How can a small helical protein hold on to a surface that mixes charged side chains, exposed backbone and scattered nonpolar patches? That is the problem at this site on a bacterial 3-keto-disaccharide hydrolase domain-containing protein, built from strands and loops. Covering the nonpolar patches is generally favorable, but polar groups buried along the way need partners in place of the water they lose.

Target sequence: MEQKRVAVDGYTDTPLVPGSEWHVHDPYRPQPPVVTPGVAGGPPSDAVVLFDGADASAWMSAKTGDPIGWKVEAGHMEVVRGTGNIRTRAHFSDCQLHLEFATPAEVVGQGQGRGNSGVFLLGLYEVQLLDNYDNYTYADGTCGAVYGQFPPLANACRRPGEWQTYDIVFLAPRWDAEGKLVRPAQLTVFLNNVLVQHCQAAQGPTNHRVTSNYNTPHPPEGPLELQDHGDPIRFRNIWIRPLAA

Starting minibinder, 68 residues: PDPKYGEEQYAFSPEELARVLKRLAELLSEADPSLSPRAKMRKALRAVAREFDLPGRQYIKLAKIANQ

Co-folded model of the target and the binder:
């Protein structure tokens, strides 16, 4: 008969940790599960892999649900102009997201017309993706912005054509049964390992040229969505860890 | 984002909207009578969104239509 493991150097005569059933240093408190870290930005052992460089089956056309129209080759998927946004078949809520992207090496256009895409949490909350290397445009539409709401803390873009990294922690908004907002959506964003959004409360789902609000409650889960804005943005190494309920 | 592109992408066809609204009405008629009208609507909208796999922008469109 297998015995329940206990921390023999723990204590049962200590106070309860506030808000818990556990004593401070409780020998019986469950241990965190073991997670094997990823290598070189790769997925940890508890991640859901959304794109490994070849298998795009986690994704579908956001409009139709058909297989994606984006080009999958050479370890990446590339936006094909006019084929539309893509979204994951699976839905997520609170999560840690990792993705890598590259804007076109050949610079065409300026401002919002230069190397533009977007990362939409729940299909609703956009972290802007833009080639902002020597590219002036409105602050709340630069790379790493909560689009239309909060500029990134810094411009940490690499040069066009270089692979870049987003690491995003997202907390979905919650409403109570009477439709009162309990908490807003919250984003923490790292661009190329530089913190650019720090526990930033979003003001509502992304809009363009108007303000956002939480007047329409929505579910706490939804797909991850990547935008076709017309530029051939490449993506690779996409994985997500649902955060515990 | 491209609001024009997103608007076209998440429009309901008349047939889709009719199916979705019919299902919403059925769920409202079966709703727990102890819930407020707002709570009944939100619960029913969530169930419809899950059943029809509605993306968030379609959910918001449906909620606005249903609350008129």
């Amino acid at each position: 008969m297998e015995q329940k493991r206990v921390a023999v150097d723990g204590y049962t005569d200590t106070p309860l940790v506030p808000g818990s059933e556990w004593h401070v240093h409780d020998p019986y408190r469950p241990q965190p599960p073991v997670v094997t870290p990823g290598v070189a930005g790769g997925p940890p052992s508890d991640a859901v892999v959304l794109f490994d460089g070849a298998d795009a089956s986690a994704w579908m056309s956001a409009k139709t649900g058909d297989p994606i129209g984006w080009k999958v080759e050479a370890g990446h998927m590339e936006v094909v102009r006019g084929t539309g946004n893509i979204r994951t078949r699976a839905h997520f809520s609170d999560c840690q997201l990792h993705l890598e992207f590259a804007t076109p090496a050949e610079v065409v256009g300026q401002g919002q017309g230069r190397g533009n895409s977007g990362v939409f949490l729940l299909g609703l909350y956009e972290v802007q993706l833009l080639d902002n290397y020597d590219n002036y445009t409105y602050a709340d539409g630069t790379c790493g912005a909560v689009y239309g709401q909060f500029p990134p803390l810094a411009n940490a873009c690499r040069r066009p054509g270089e692979w870049q990294t987003y690491d995003i922690v997202f907390l979905a908004p919650r409403w109570d049964a009477e439709g009162k907002l309990v908490r807003p959506a919250q984003l923490t964003v790292f661009l190329n390992n530089v913190l650019v959004q720090h526990c930033q409360a979003a003001q509502g789902p992304t809009n363009h040229r108007v303000t956002s609000n939480y007047n329409t409650p929505h579910p706490p889960e939804g797909p991850l969505e990547l935008q076709d804005h017309g530029d051939p943005i490449r993506f690779r190494n996409i994985w997500i860890r649902p955060l515990a309920a | 984002p491209d609001p024009k592109y997103g608007e076209e992408q998440y429009a309901f066809s008349p047939e889709e909207l009719a199916r979705v609204l019919k299902r919403l009405a059925e769920l409202l008629s079966e709703a727990d009578p102890s819930l407020s009208p707002r709570a009944k609507m939100r619960k029913a909208l969530r169930a419809v969104a899950r059943e029809f796999d509605l993306p968030g922008r379609q959910y918001i469109k449906l909620a606005k239509i249903a609350n008129q």

All structures and binding changes here are computed, reflecting a model's assessment of each interface rather than measurements. Each variant is made from, and compared with, the best design so far, called the template. Replacements are always in the binder.

What do the conservative replacements Arg50Lys and Ile60Leu do together? Binder Arg50, in helix 3, only grazes target Glu221, while Ile60, in helix 4, rests against target Leu124, Pro205 and Thr216.

Result: The variant ranks about level with the template, which stays. Lys50 has no lasting contact, and Leu60 meets the same partners as isoleucine, suggesting that this patch accepts either branching pattern.

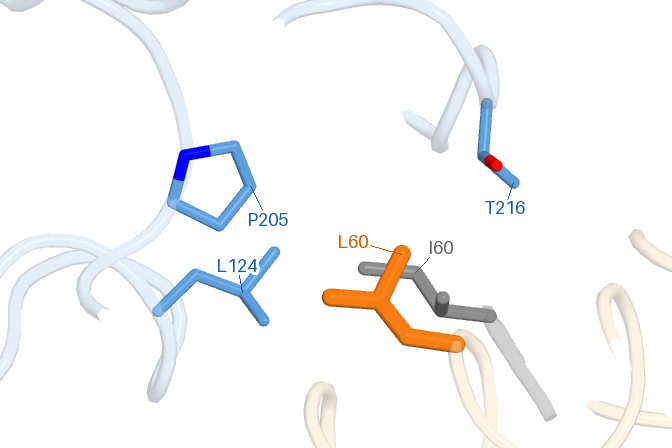
Ile60Leu beside target Leu124, Pro205 and Thr216, with the old side chain gray, the new one orange and target residues blue. The close-ups each come from a single predicted structure, whose polar contacts are dashed; some don't hold up in repeat predictions, and the text doesn't count them.

How does Tyr59Met fare? The binder's tyrosine, in helix 4, lies against His218 and Pro219 in a target loop.

Result: The replacement is predicted to impair binding and is not kept. The model cannot place this variant on the target with confidence, so its contacts are unknown. A flexible methionine may be a poor substitute for a flat ring here.

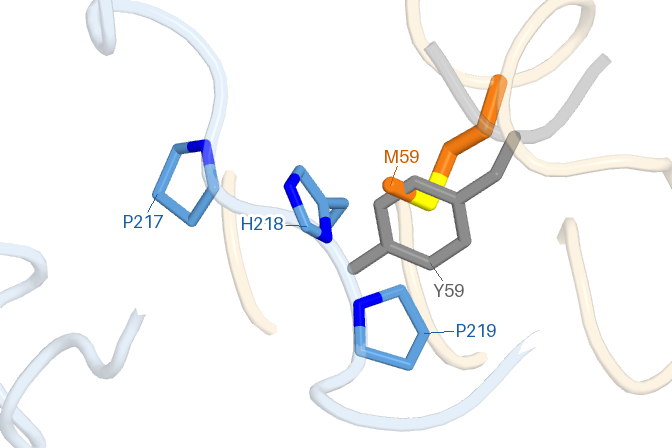
Tyr59Met with target Pro217, His218 and Pro219.

What follows from Arg46Tyr? In helix 3 of the binder, the arginine leans on target Pro219.

Result: This variant ranks far higher and becomes the template. Tyr46 lies against target His218 and Pro219 and hydrogen-bonds to the His218 backbone, although binder Ile60 loses touch with target Leu124 and Pro205. Tyrosine probably suits this loop because its ring can cover histidine and proline while its hydroxyl can pair with exposed backbone.

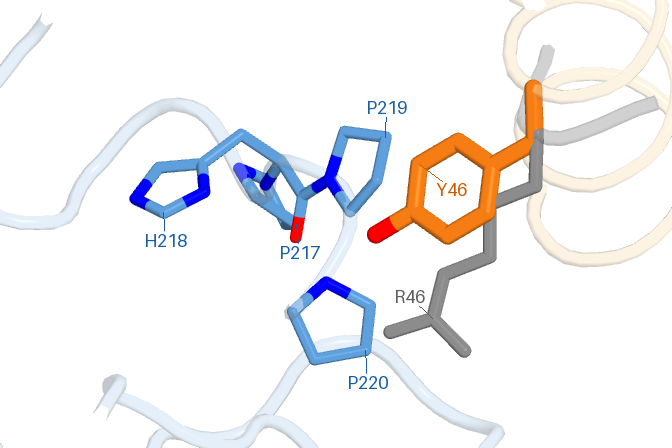
Arg46Tyr beside the target loop from Pro217 to Pro220.

What is the effect of Asp53His? This binder loop residue forms a salt bridge with target Arg87 and also hydrogen-bonds to it through its own backbone.

Result: Predicted binding is greatly impaired, so Asp53 stays. His53 retains the backbone hydrogen bond, and binder Pro55 now touches Arg87, but the salt bridge is gone. The likely cause is that a mostly neutral histidine cannot balance the arginine's positive charge.

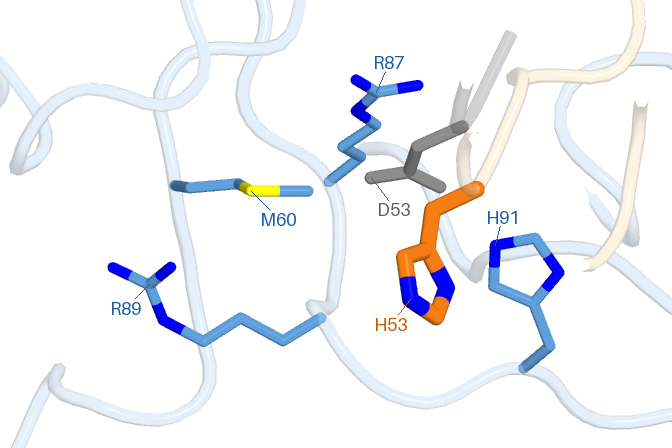
Asp53His among target Met60, Arg87, Arg89 and His91.

What happens when Tyr46Leu is paired with Gly56Ile? Binder Tyr46 covers target His218 and Pro219 and bonds to the His218 backbone; Gly56, in helix 4, just brushes target Leu122 and Leu124.

Result: The pair ranks far lower and is dropped. No reliable bound arrangement emerges. Loss of the tyrosine's contacts, crowding at position 56, or both could be responsible, and this variant cannot separate them.

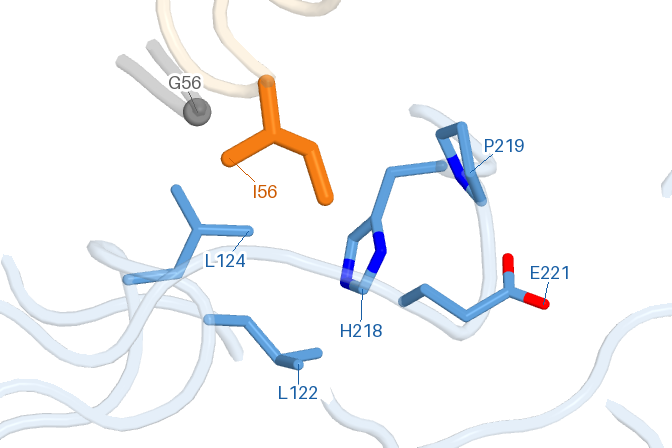
Gly56Ile with target Leu122, Leu124, His218, Pro219 and Glu221.

What does Pro1Tyr do at the binder's amino terminus? In the current template, the proline has no consistent partner on the target.

Result: It is predicted to improve binding and is carried forward. Tyr1 settles against target Phe120, Tyr147, Thr206, Asn207 and His208, and its backbone hydrogen-bonds to Glu126, Tyr147 and His208. Binder Tyr5 also gains contact with target His229. The new ring seems to fill a partly aromatic pocket, holding the terminal backbone near polar partners.

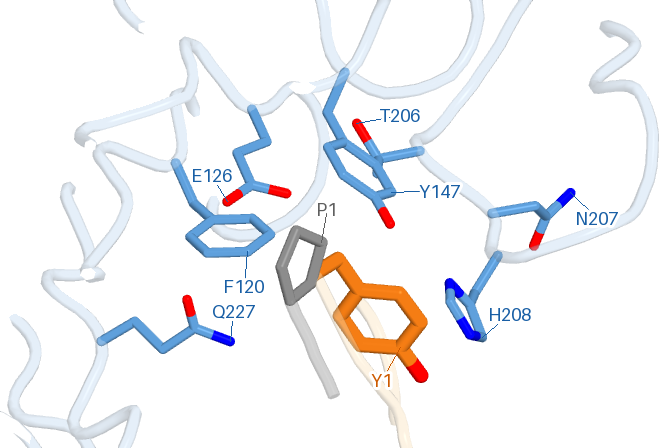
Pro1Tyr among target residues including Phe120, Glu126, Tyr147 and His208.

How does the design respond to Tyr5Gln? This tyrosine, in binder helix 1, rests on target His229.

Result: The ranking hardly moves, and the template is retained. Gln5 only skims target Asn85 and Asp228. The backbone of binder Tyr1 trades its bond to target Tyr147 for bonds to Gln128, Gln227 and His229, which may offset the lost ring contact.

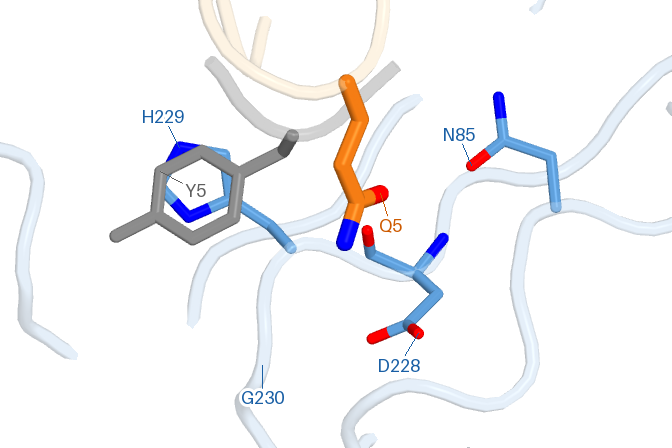
Tyr5Gln near target Asn85, Asp228, His229 and Gly230.

Where does Tyr59Ile rank? Binder Tyr59 now hydrogen-bonds to the backbone of target Pro217 as well as covering His218 and Pro219.

Result: It ranks lower and is set aside. Ile59 reaches only Pro219. New contacts elsewhere, including binder Ile60 with target Leu124, do not make up the difference, which suggests that a branched aliphatic group covers this loop less well than a ring.

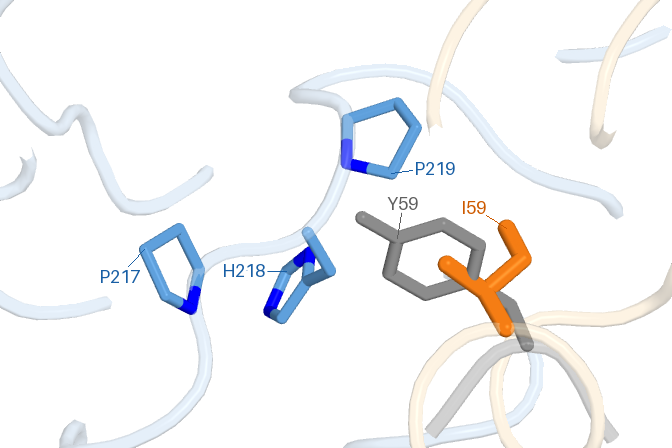
Tyr59Ile beside target Pro217, His218 and Pro219.

What comes of the charge reversal Arg38Glu? The arginine, in binder helix 3, lies along target Glu178 and hydrogen-bonds to its backbone.

Result: Predicted binding is essentially unchanged, and Arg38 remains. Glu38 has no persistent contact, while binder Asp53 gains a hydrogen bond to target His91. The arginine's contacts may be worth little, as is common where water competes for polar groups.

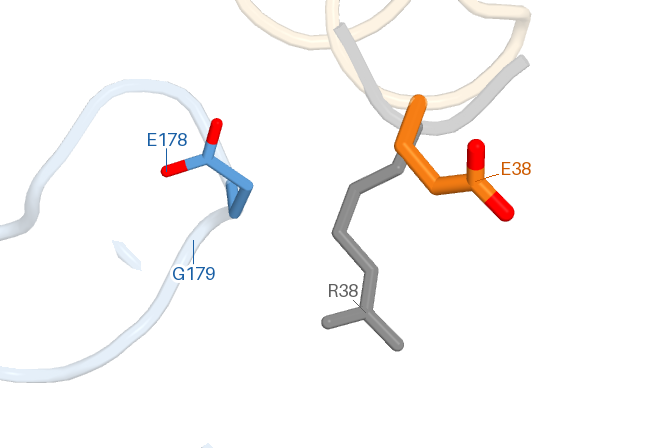
Arg38Glu with target Glu178 and Gly179.

What does Tyr59Thr change? It puts a small polar residue where the binder's tyrosine meets target His218, Pro219 and the Pro217 backbone.

Result: The variant falls far lower in the ranking and is not adopted. Thr59 touches only Pro219, and binder Tyr1 loses its backbone bond to target Tyr147. Threonine offers less nonpolar surface than isoleucine, which may explain the larger penalty.

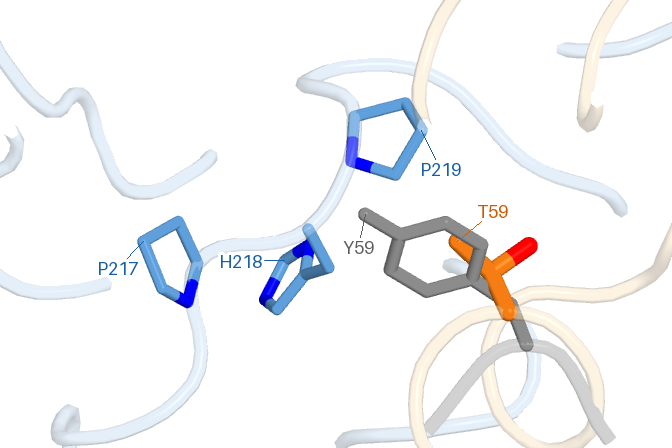
Tyr59Thr next to target Pro217, His218 and Pro219.

How does Glu8Trp affect the interface? The glutamate, in binder helix 1, makes only glancing contact with target Lys63.

Result: The two designs rank about alike, so the template stands. Trp8 does lie against target Lys63 and Gly84, but a large ring at this apparently peripheral spot brings no clear predicted benefit.

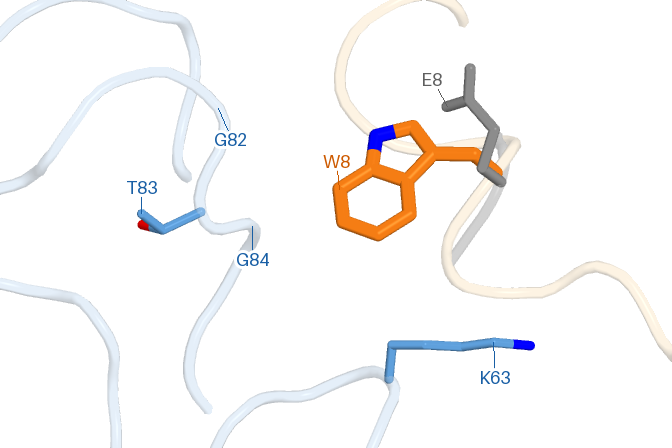
Glu8Trp near target Lys63, Gly82, Thr83 and Gly84.

What about Asp2Val together with Tyr10Thr? Binder Asp2 touches target His208, and Tyr10, in helix 1, hydrogen-bonds to target Asn85 and Glu225.

Result: Little change in binding is predicted, and neither replacement is kept. Val2 contacts target His229, while Thr10 has no regular partner. Binder Pro55 gains contact with target His91 and Pro223, and Tyr59 loses its bond to target Pro217. Either the Tyr10 bonds matter little or the gains and losses cancel.

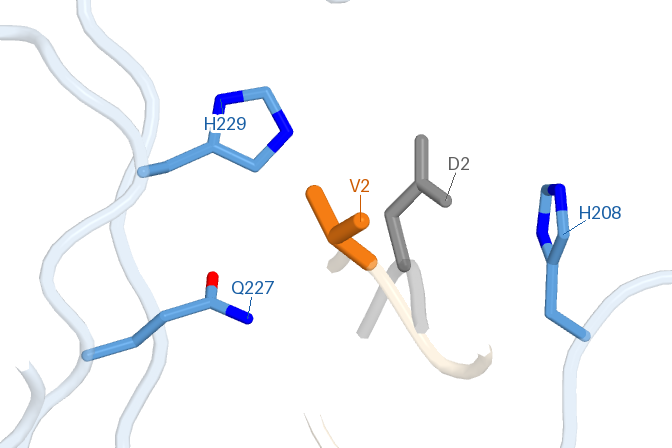
Asp2Val with target His208, Gln227 and His229.

How do Gln9His and Tyr59Ser perform as a pair? Binder Gln9, in helix 1, touches target Lys63 and Asn85 and bonds to the Asn85 backbone; Tyr59 engages the target loop from Pro217 to Pro219.

Result: They are predicted to impair binding severely, and both are dropped. His9 rests on target Lys63 and Gly84, while Ser59 scarcely reaches Pro219. Losing the ring fits the other results at position 59, though the lost Asn85 bond may contribute.

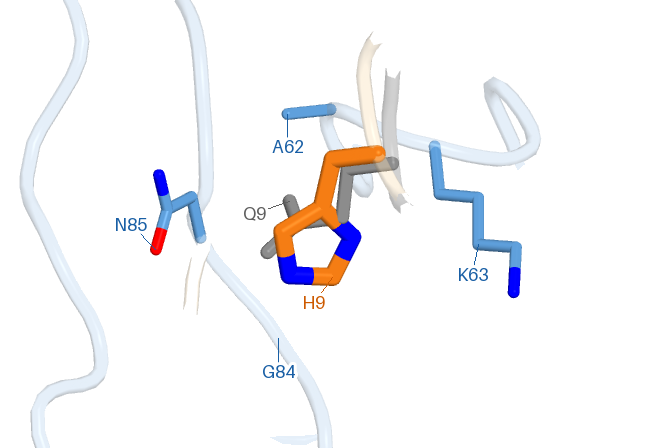
Gln9His among target Ala62, Lys63, Gly84 and Asn85.

What is the outcome of Tyr5Thr with Tyr59Met? Binder Tyr5 sits against target His229, and Tyr59 against His218 and Pro219, with a bond to the Pro217 backbone.

Result: The combination ranks lower, leaving the template in place. Thr5 hydrogen-bonds to target Asn85; Met59 keeps contact with His218 and Pro219 but lacks the backbone bond. Since Tyr59Met alone also ranks lower, methionine is the likelier cause, although contacts around binder Tyr1 shift too.

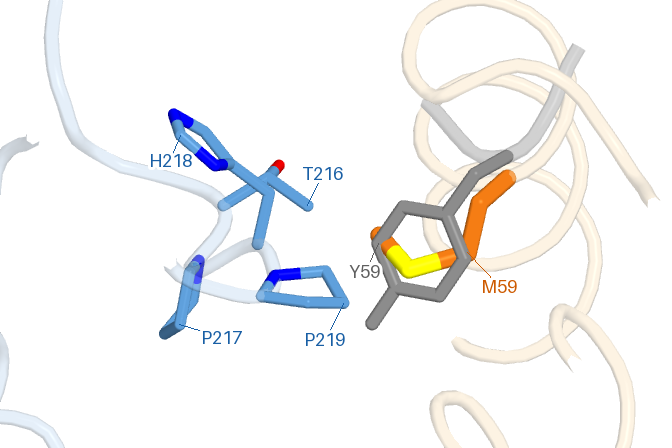
Tyr59Met beside target Thr216, Pro217, His218 and Pro219.

What does Ala49Phe do? This small residue in binder helix 3 makes no sustained contact with the target.

Result: The variant ranks higher and is the new template. Phe49 reaches target His91 and Pro219, with no contact changes elsewhere. Sitting about a helical turn from binder Tyr46, it probably extends the aromatic cover around Pro219 across a gap that alanine cannot span.

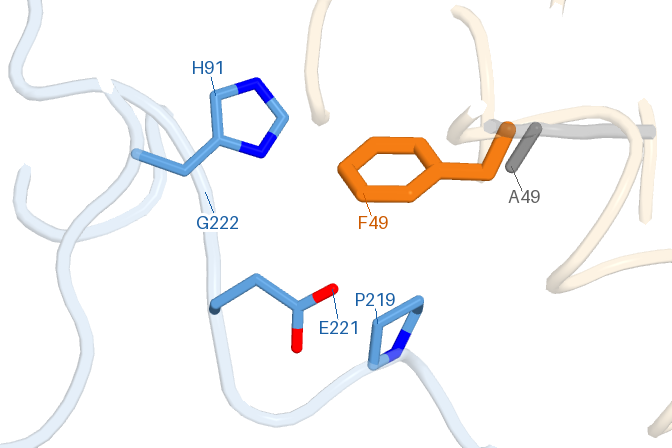
Ala49Phe with target His91, Pro219, Glu221 and Gly222.

How does Gly56Tyr compare? The binder's glycine lies just within reach of target Leu122 and Leu124.

Result: A large loss of binding is predicted, and Gly56 stays. Tyr56 touches target Leu122, Leu124, His218, Pro219, Glu221 and Gly222, and bonds to the backbones of Pro219 and Glu221. These contacts do not explain the drop. Binder Tyr1, Arg38 and Arg42 lose interactions, however, so the added bulk may disturb how the whole binder sits.

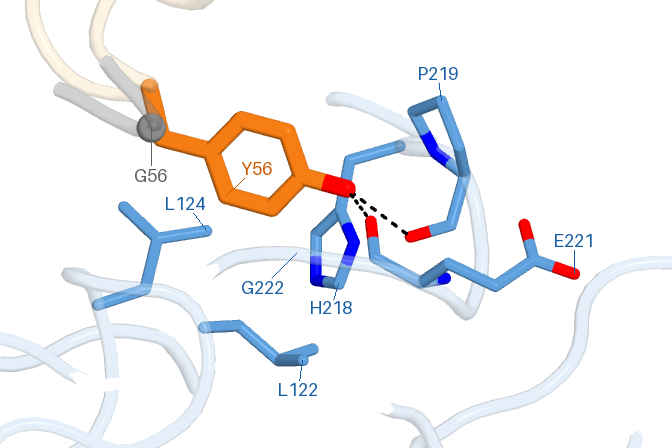
Gly56Tyr among target residues including Leu122, Leu124, Pro219 and Glu221.

What happens when Tyr59Phe removes just the hydroxyl? In this template, binder Tyr59 lies against target His218 and Pro219.

Result: The ranking is about the same, and tyrosine is retained. Phe59 keeps the same partners. Alongside the other replacements here, this points to the aromatic ring as the useful feature, with the hydroxyl dispensable.

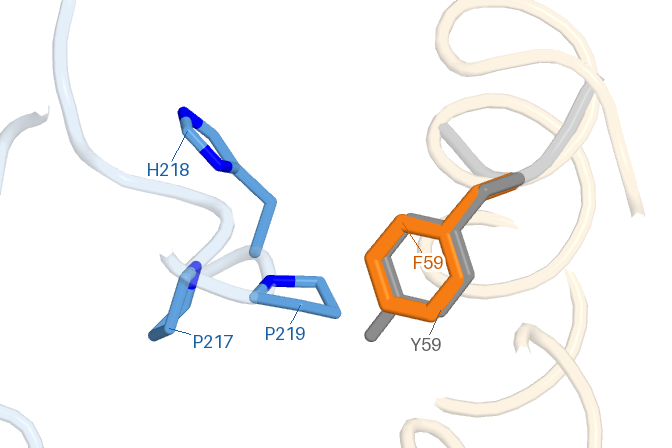
Tyr59Phe with target Pro217, His218 and Pro219.

What do Tyr5Asn and Arg42Ile do together? Binder Tyr5 contacts target His229; Arg42, in helix 3, touches target Ala177 and Pro217 and hydrogen-bonds to the Asp176 backbone.

Result: The pair is predicted to improve binding, and both enter the template. Ile42 rests on Pro217, while Asn5 only grazes target Asp228. The backbone of binder Tyr1 exchanges bonds to target Tyr147 and His208 for bonds to Gln128, Gln227 and His229. Isoleucine may suit the proline, or the smaller residue 5 may let the terminus resettle. A similar shift accompanies the neutral Tyr5Gln, but neither present replacement is tested alone, so neither can take the credit.

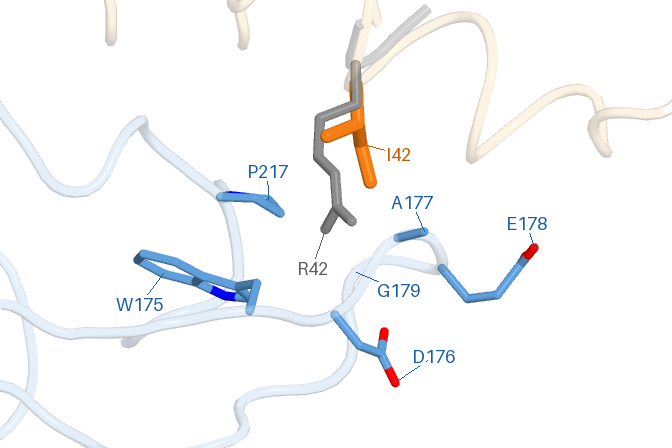
Arg42Ile beside target Trp175 through Gly179 and Pro217.

The best design overall carries Pro1Tyr, Tyr5Asn, Arg42Ile, Arg46Tyr and Ala49Phe. It ranks far higher than the start, and its interface is predicted with confidence.

Final sequence: YDPKNGEEQYAFSPEELARVLKRLAELLSEADPSLSPRAKMIKALYAVFREFDLPGRQYIKLAKIANQ

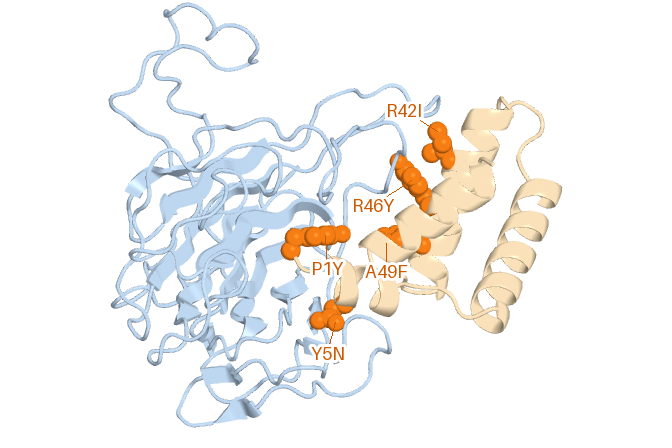
The final complex, with the target pale blue, the binder pale orange and side chains that differ from the start as orange spheres.

What, then, does this target want from a binder? The predictions favor aromatic rings around the target loop from Pro217 to Pro219: tyrosine at binder position 46, where it also bonds to backbone, phenylalanine at 49, and tyrosine or phenylalanine at 59. They also favor a tyrosine at position 1, beside target Phe120 and Tyr147 with its backbone available for hydrogen bonds, and a negatively charged aspartate at 53, facing target Arg87. Binder Asn5 and Ile42 are favored as a pair.

The predictions argue against aliphatic or small polar residues at binder position 59, histidine in place of the charge at 53, and bulk in place of glycine at 56. The replacements tried at 2, 8, 10, 38, 50 and 60, some only in pairs, make little difference. Extra contact alone is a poor guide: a larger side chain appears to help predicted binding where it fits the target's surface and lets the rest of the binder stay seated.